# Mutating a nanobody against ThiS

The target is the sulfur carrier protein ThiS from a Pseudomonadota bacterium: MITVKVNDEAVEVRGNCSIADALILWGYRSVSIAVAINNEFVPRSTYGQHILLANDCVDIVTPVQGG

The starting nanobody, numbered sequentially along its chain: QVQLVESGGGLVQAGGSLRLSCAASGLISSIAVVGWFRQAPGKEREFVAAIAETGITFYADSVKGRFTISRDNSKNTQYLQMNSLKPEDTAVYYCAARRWRSGGPPVDYDYWGQGTQVTVSS

In silico complex, binder last:
Amino acid sequence: MITVKVNDEAVEVRGNCSIADALILWGYRSVSIAVAINNEFVPRSTYGQHILLANDCVDIVTPVQGG
Amino acid sequence: QVQLVESGGGLVQAGGSLRLSCAASGLISSIAVVGWFRQAPGKEREFVAAIAETGITFYADSVKGRFTISRDNSKNTQYLQMNSLKPEDTAVYYCAARRWRSGGPPVDYDYWGQGTQVTVSS
């Protein structure tokens, strides 16, 4: 288990967990959101290969729909 | 809108096996992930395993290699196969479900079962 911050909340994830897998576990549809890690945008095409590291700061951003 | 009912708990000797079941009813299409948590006396509830709607599985390090989560879509039922059980696996096991999210940080699971006791004697 490693700890990351997701929108400033501490969250535990397994070691060797990709962004794609984490989003699934957290209940997000990857096409509905964008991800930044340590203030860098992560291209959606790389989610399956990008492994989360301990103490990563993850920002999940969703489109605003006006409501 | 979703009900979860656990079954399969019981008393087993160390080294033994049990299979827990979690039957889901209600608005199943809203569920993204089904997981298992456990709570031993005097301890905080901890994550055990989860399976996503896509079939991808996740495990806590303490159970990896010993526990297997699976599901039967025809029965809307998920299973936790627990092998090589140890006395420290003794706990109440809860089935939980997480809805699809539209945004925000991860939050606790939305629906919880009543729990089933698993006791592993040495």

Every structure here, and every verdict on whether a mutation helps or hurts binding, is computed rather than measured.

1. What do R99->S, P106->E and Y109->F do in the nanobody's CDR3? Predicted affinity falls, and the starting design remains the current lead. R99 and Y109 only graze the target, but P106 rests against its V6, V11 and W26. A charged glutamate may suit that greasy patch poorly, though the variant has no reliable docked structure to check.

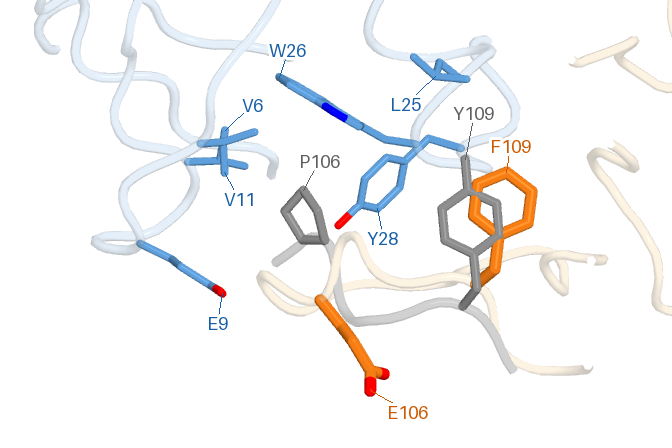
P106->E and Y109->F near target V6, V11, L25 and W26, with old side chains gray, new ones orange and target residues blue. These views use one predicted model apiece and draw its polar contacts as dashes; the discussion ignores those that don't recur across predictions.

2. How about V33->T in CDR1, I56->L in CDR2 and P105->T in CDR3? The variant ranks worse. In the lead, V33 touches target L25, I56 brushes D21 and I24, and P105 lies against N7 and E9. Threonine brings a hydroxyl to the nonpolar L25 contact, a possible cost, but the new contacts are uncertain.

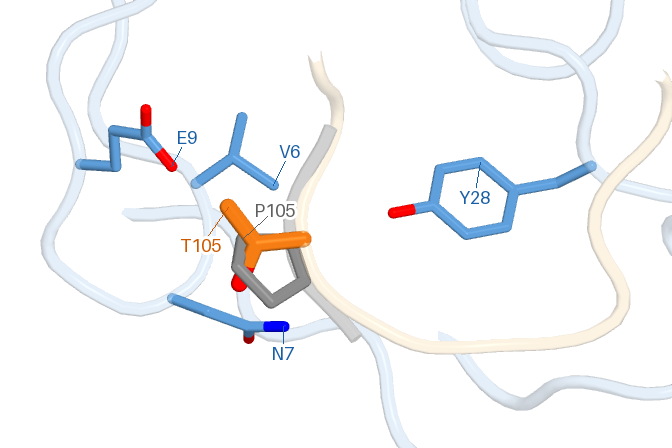
P105->T near target N7 and E9.

3. What follows from R98->V, W100->Y and P106->W in CDR3? The modelled interaction gets weaker. R98 hydrogen-bonds to the backbone of target L25 and leans on W26, while W100 meets R29. Valine cannot make that bond, and tryptophan may crowd proline's spot, but without a dependable pose neither can be blamed.

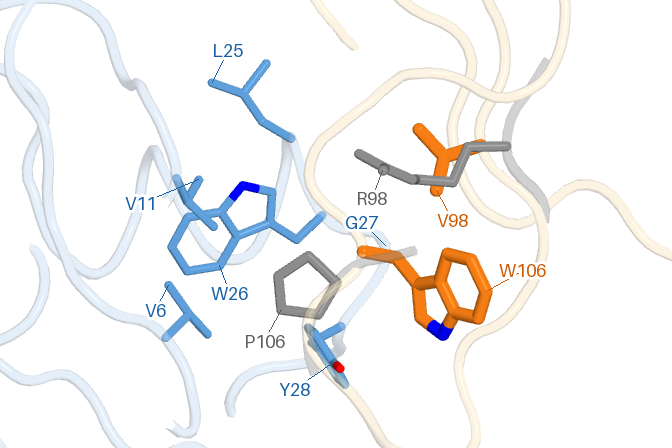
P106->W and R98->V near target V6, V11, L25 and W26.

4. What about A52->P and T57->V in CDR2, with G104->L in CDR3? Predicted affinity is lower. A52 and T57 only skim target I24 and R14, respectively, while G104's backbone hydrogen-bonds to Y28. Adding proline and removing glycine both restrict the backbone, which might explain why the variant finds no convincing placement.

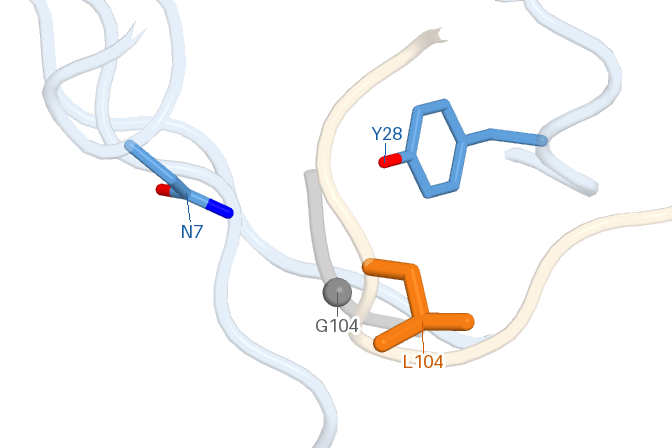
G104->L near target N7 and Y28.

5. What happens with the consecutive CDR3 mutations P105->D, P106->I and V107->P? Predicted affinity rises, making this the current lead. P107 takes over target V6, V11 and W26 from P106, where V107 had no steady contact. I106 now lies against E9, and D105 trades proline's packing for backbone hydrogen bonds to N7 and Y28. G104 loses its bond to Y28 but pairs with the backbone of target I60, and G103 bonds to T62. The loop seems to shift by a residue, keeping a proline on the hydrophobic patch, though no single mutation can take the credit.

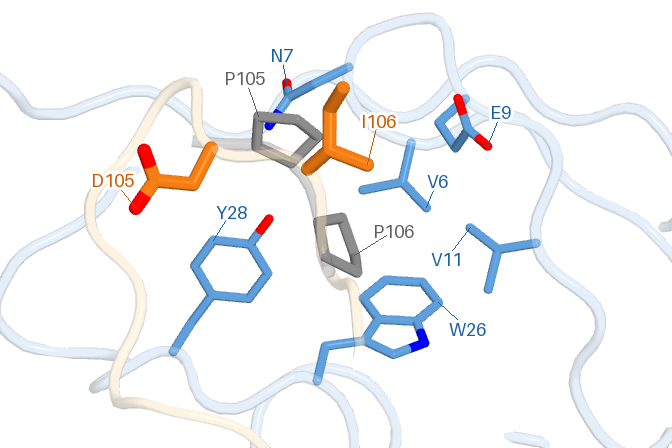
P106->I and P105->D near target V6, N7, E9, V11, W26 and Y28.

6. What does F58->I do on its own in CDR2? Predicted affinity falls sharply. F58 lies against target D21, I24 and L25, all on a helix, and the variant cannot be placed with confidence. Isoleucine is also hydrophobic, so the ring's reach or flat shape probably matters.

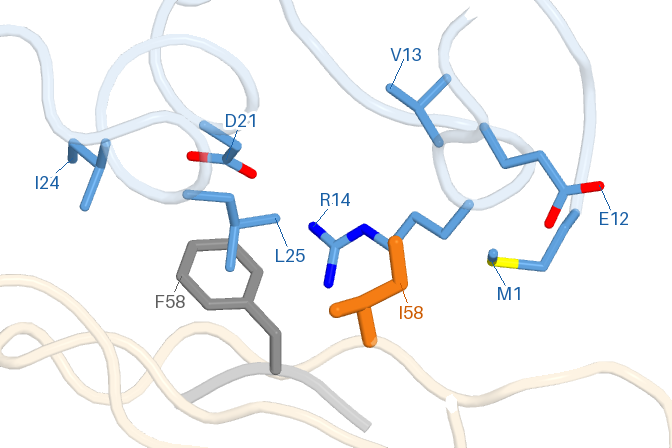
F58->I near target D21, I24 and L25.

7. And I56->Y, also in CDR2? This mutation is expected to enhance affinity, and it joins the current lead. Both side chains touch target I24, so the contacts alone do not explain the gain. The broader ring may cover that nonpolar residue better.

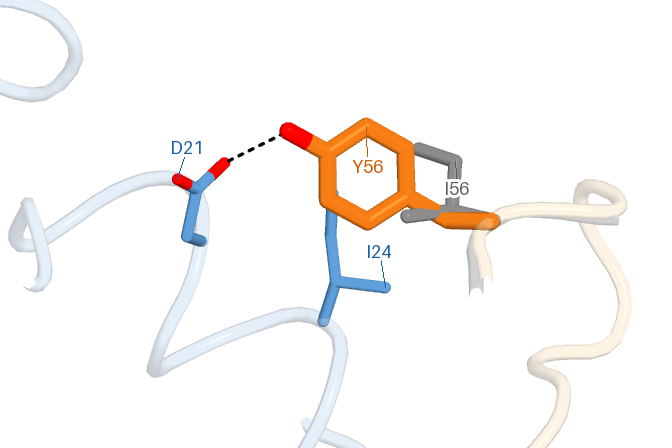
I56->Y near target D21 and I24.

8. How does V33->M in CDR1 fare with R101->Y and G103->L in CDR3? The design ranks far worse, with no trustworthy pose. In the lead, V33 touches target L25, R101 pairs backbones with G27 and lies along Y28, and G103 bonds to T62. Bulkier residues could disturb these close approaches.

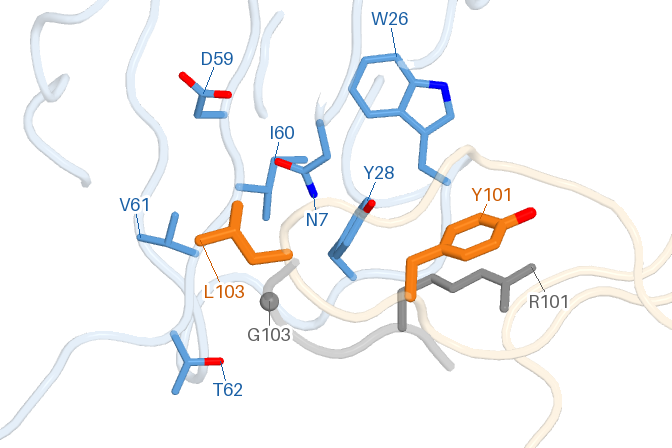
R101->Y and G103->L near target Y28, I60 and T62, with the variant overlaid on the earlier pose.

9. What about R101->K alone? The modelled interaction gets much weaker, and its geometry becomes uncertain. Lysine keeps the positive charge and could in principle keep the backbone bond to target G27, so the known contacts do not account for the drop.

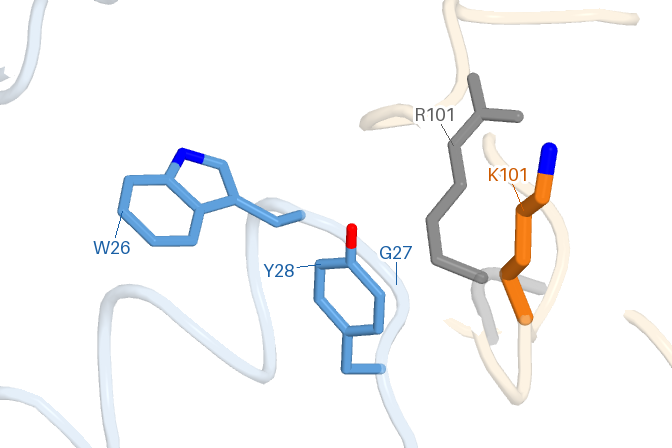
R101->K near target W26, G27 and Y28.

10. What comes of V33->M, A52->N and I106->N, one in each CDR? Predicted affinity is far lower, and no clear pose emerges. The original residues touch target L25, I24 (faintly) and E9, respectively. V33->M also appears in round 8, which makes it a suspect, but it is never tested alone.

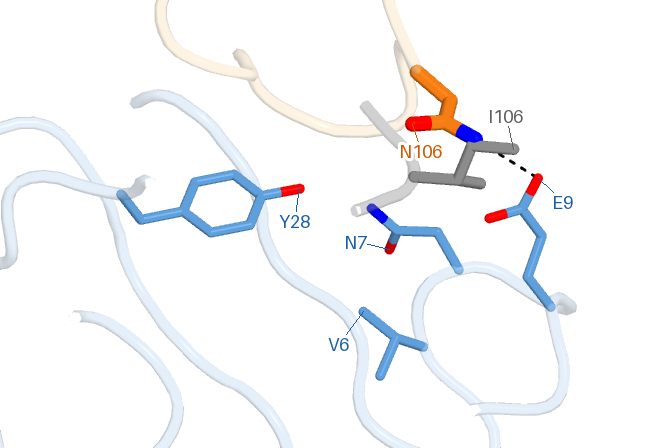
I106->N near target V6, N7 and E9.

11. How do Y56->H in CDR2 and R98->K and D105->S in CDR3 compare with the lead? They are expected to reduce affinity greatly. Histidine offers target I24 a smaller, more polar ring, lysine may miss arginine's bond to L25, and serine could alter the backbone facing N7 and Y28. With the docking unresolved, these remain guesses.

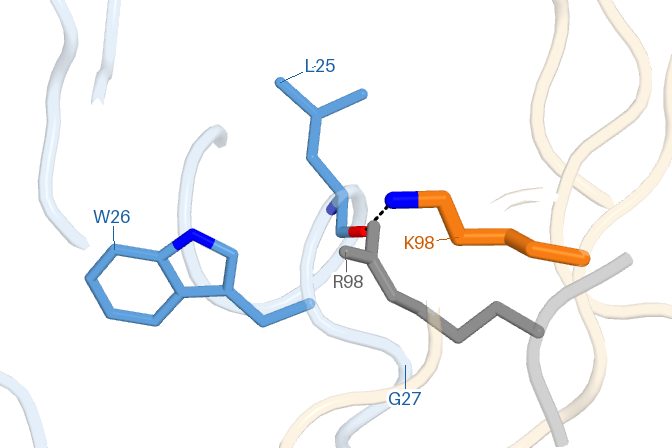
R98->K near target L25, W26 and G27.

12. What does adding a hydroxyl through F58->Y do? Predicted affinity drops steeply. F58 sits against target I24 and L25 in the current lead, and the variant has no credible pose. The hydroxyl may be hard to accommodate in this particular arrangement.

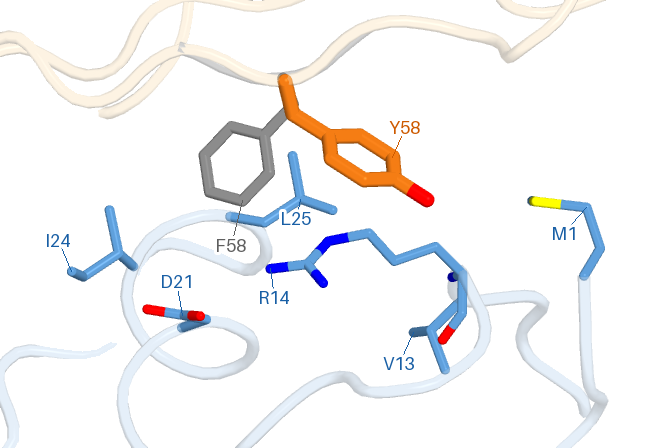
F58->Y near target R14, I24 and L25, with the variant overlaid on the earlier pose.

13. What if F58->Y, R98->I and R101->K come together? Predicted affinity is higher, and all three enter the current lead. I98 keeps the contact with target W26 but gives up arginine's bond to L25. Y58 touches R14 and L25 instead of I24 and L25, while K101 retains the contacts with G27 and Y28. Nearby, Y56 gains a hydrogen bond to R14 and contact with L25, W100 reaches G27, and G104 loses a bond to N7. Since F58->Y and R101->K each rank far worse alone, their effects appear to depend on context. I98 may let the interface resettle, but it is never tested alone.

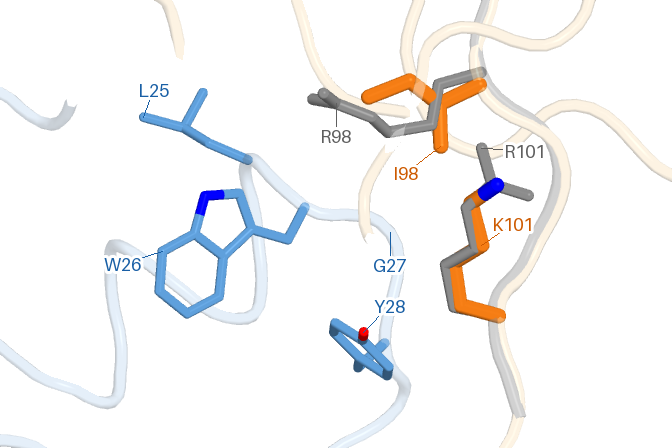
R101->K and R98->I near target L25, W26, G27 and Y28.

14. What happens when the reversion Y58->F accompanies G103->I and D105->G? The variant ranks far worse and docks ambiguously. Y58 touches target R14 and L25, while the backbones of G103 and D105 bond to T62 and to N7 and Y28, respectively. Moving the glycine could reshape CDR3, though the reversion may also contribute.

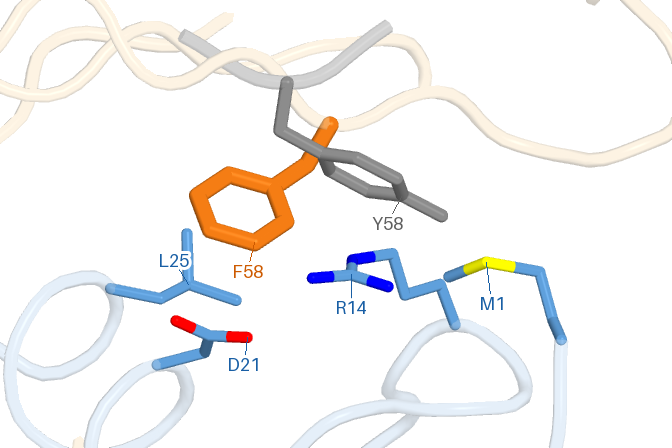
Y58->F near target R14, D21 and L25.

15. How does Y58->L do by itself? Predicted affinity falls a long way, with no firm pose to inspect. Leucine may be unable to span target R14 and L25 as tyrosine does. Together with round 6, this suggests that position 58 needs an aromatic ring.

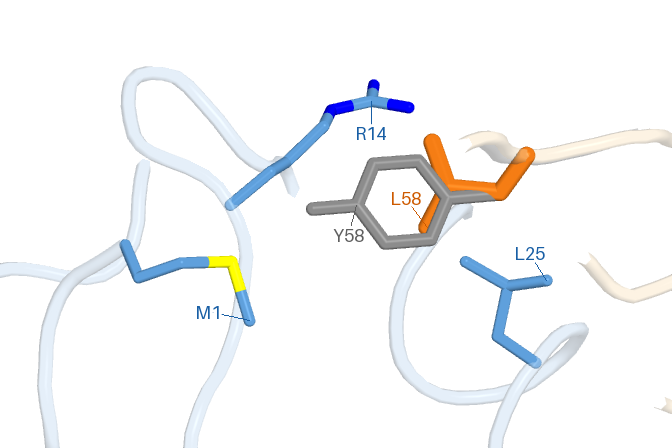
Y58->L near target R14 and L25, with the variant overlaid on the earlier pose.

16. What about Y56->L in CDR2 with S102->T and P107->I in CDR3? The modelled interaction is much weaker, and its structure is doubtful. Leucine cannot reproduce Y56's hydrogen bonds to target R14 and D21. Isoleucine loses the proline ring that fits against V6, V11, W26 and Y28. Either could matter more than S102, which only grazes Y28, I33 and T62.

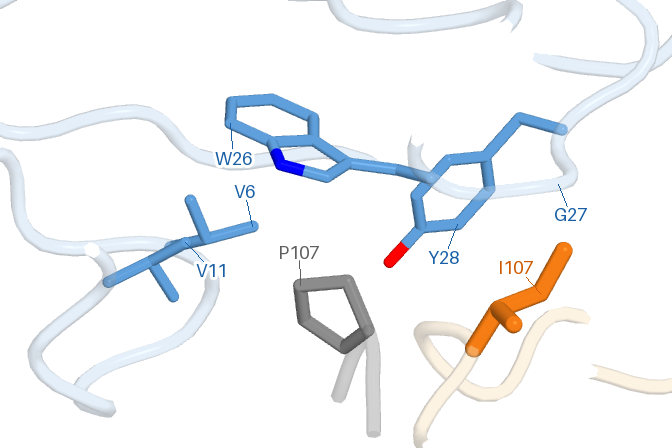
P107->I near target V6, V11, W26 and Y28, with the variant overlaid on the earlier pose.

17. What do the reversions Y58->F and K101->R do alongside I106->Y? Predicted affinity is much lower, and the placement is unreliable. F58 and R101 serve earlier leads, but may suit the I98 background less well. Alternatively, tyrosine may be too bulky where I106 meets target E9.

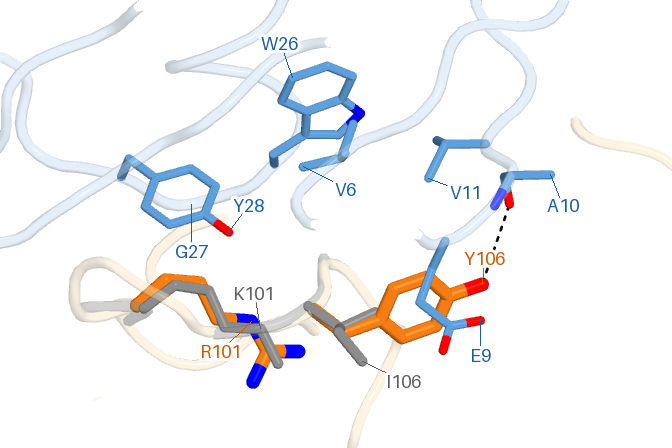
I106->Y and K101->R near target E9, G27 and Y28.

18. How do W100->F, S102->L and P107->Y fare in CDR3? They are expected to reduce affinity substantially. Phenylalanine offers less surface to target G27 and R29, leucine enlarges a marginal contact, and tyrosine may overfill proline's site by V6, V11 and W26. No well-defined pose separates these possibilities.

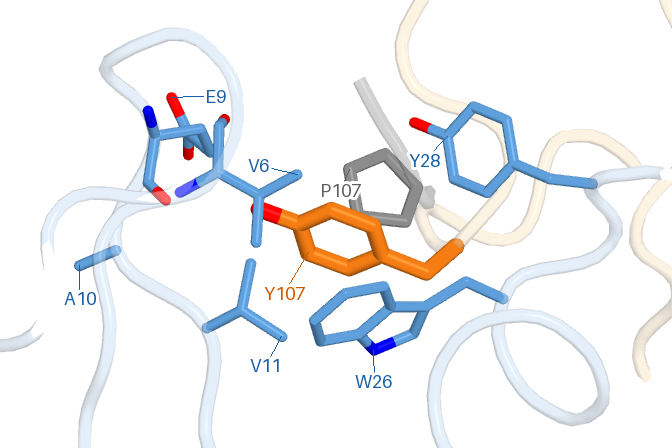
P107->Y near target V6, V11, W26 and Y28, with the variant overlaid on the earlier pose.

The best design comes from round 13 and carries I56->Y, F58->Y, R98->I, R101->K, P105->D, P106->I and V107->P. It ranks far better than the start, with a moderately confident predicted interface.

Its sequence is: QVQLVESGGGLVQAGGSLRLSCAASGLISSIAVVGWFRQAPGKEREFVAAIAETGYTYYADSVKGRFTISRDNSKNTQYLQMNSLKPEDTAVYYCAAIRWKSGGDIPDYDYWGQGTQVTVSS

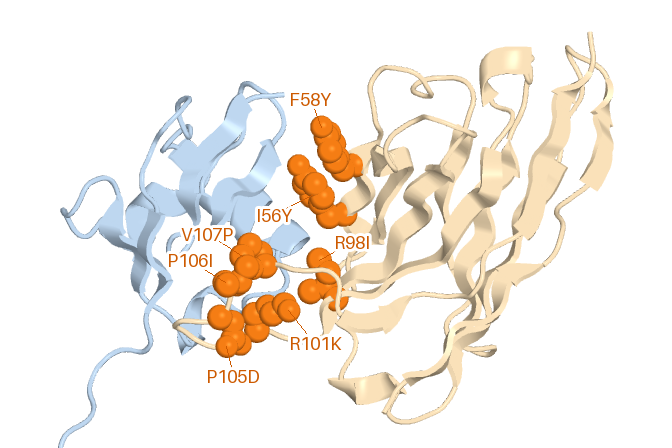
The final complex, with the target pale blue, the nanobody pale orange and side chains that differ from the start as orange spheres.

So what does ThiS want from a binder? The predictions favor aromatic residues at nanobody positions 56 and 58, covering the target's helix around I24 and L25, with Y56 hydrogen-bonding to R14 and D21. They favor a compact proline, here P107, on the patch formed by target V6, V11, W26 and Y28. The nanobody's V33 and I98 add nonpolar contacts with target L25 and W26, while W100 covers G27 and R29.

The favored CDR3 also uses its backbone: K101 bonds to target G27, G103 to T62, G104 to I60, and D105 to N7 and Y28. The clearest thing to avoid is an aliphatic residue at 58. Replacing those glycines or the proline on the patch also looks risky, though that evidence comes from combined mutations. Finally, the predictions favor keeping Y58, I98 and K101 as a set, because even conservative swaps here depend on the rest of the design.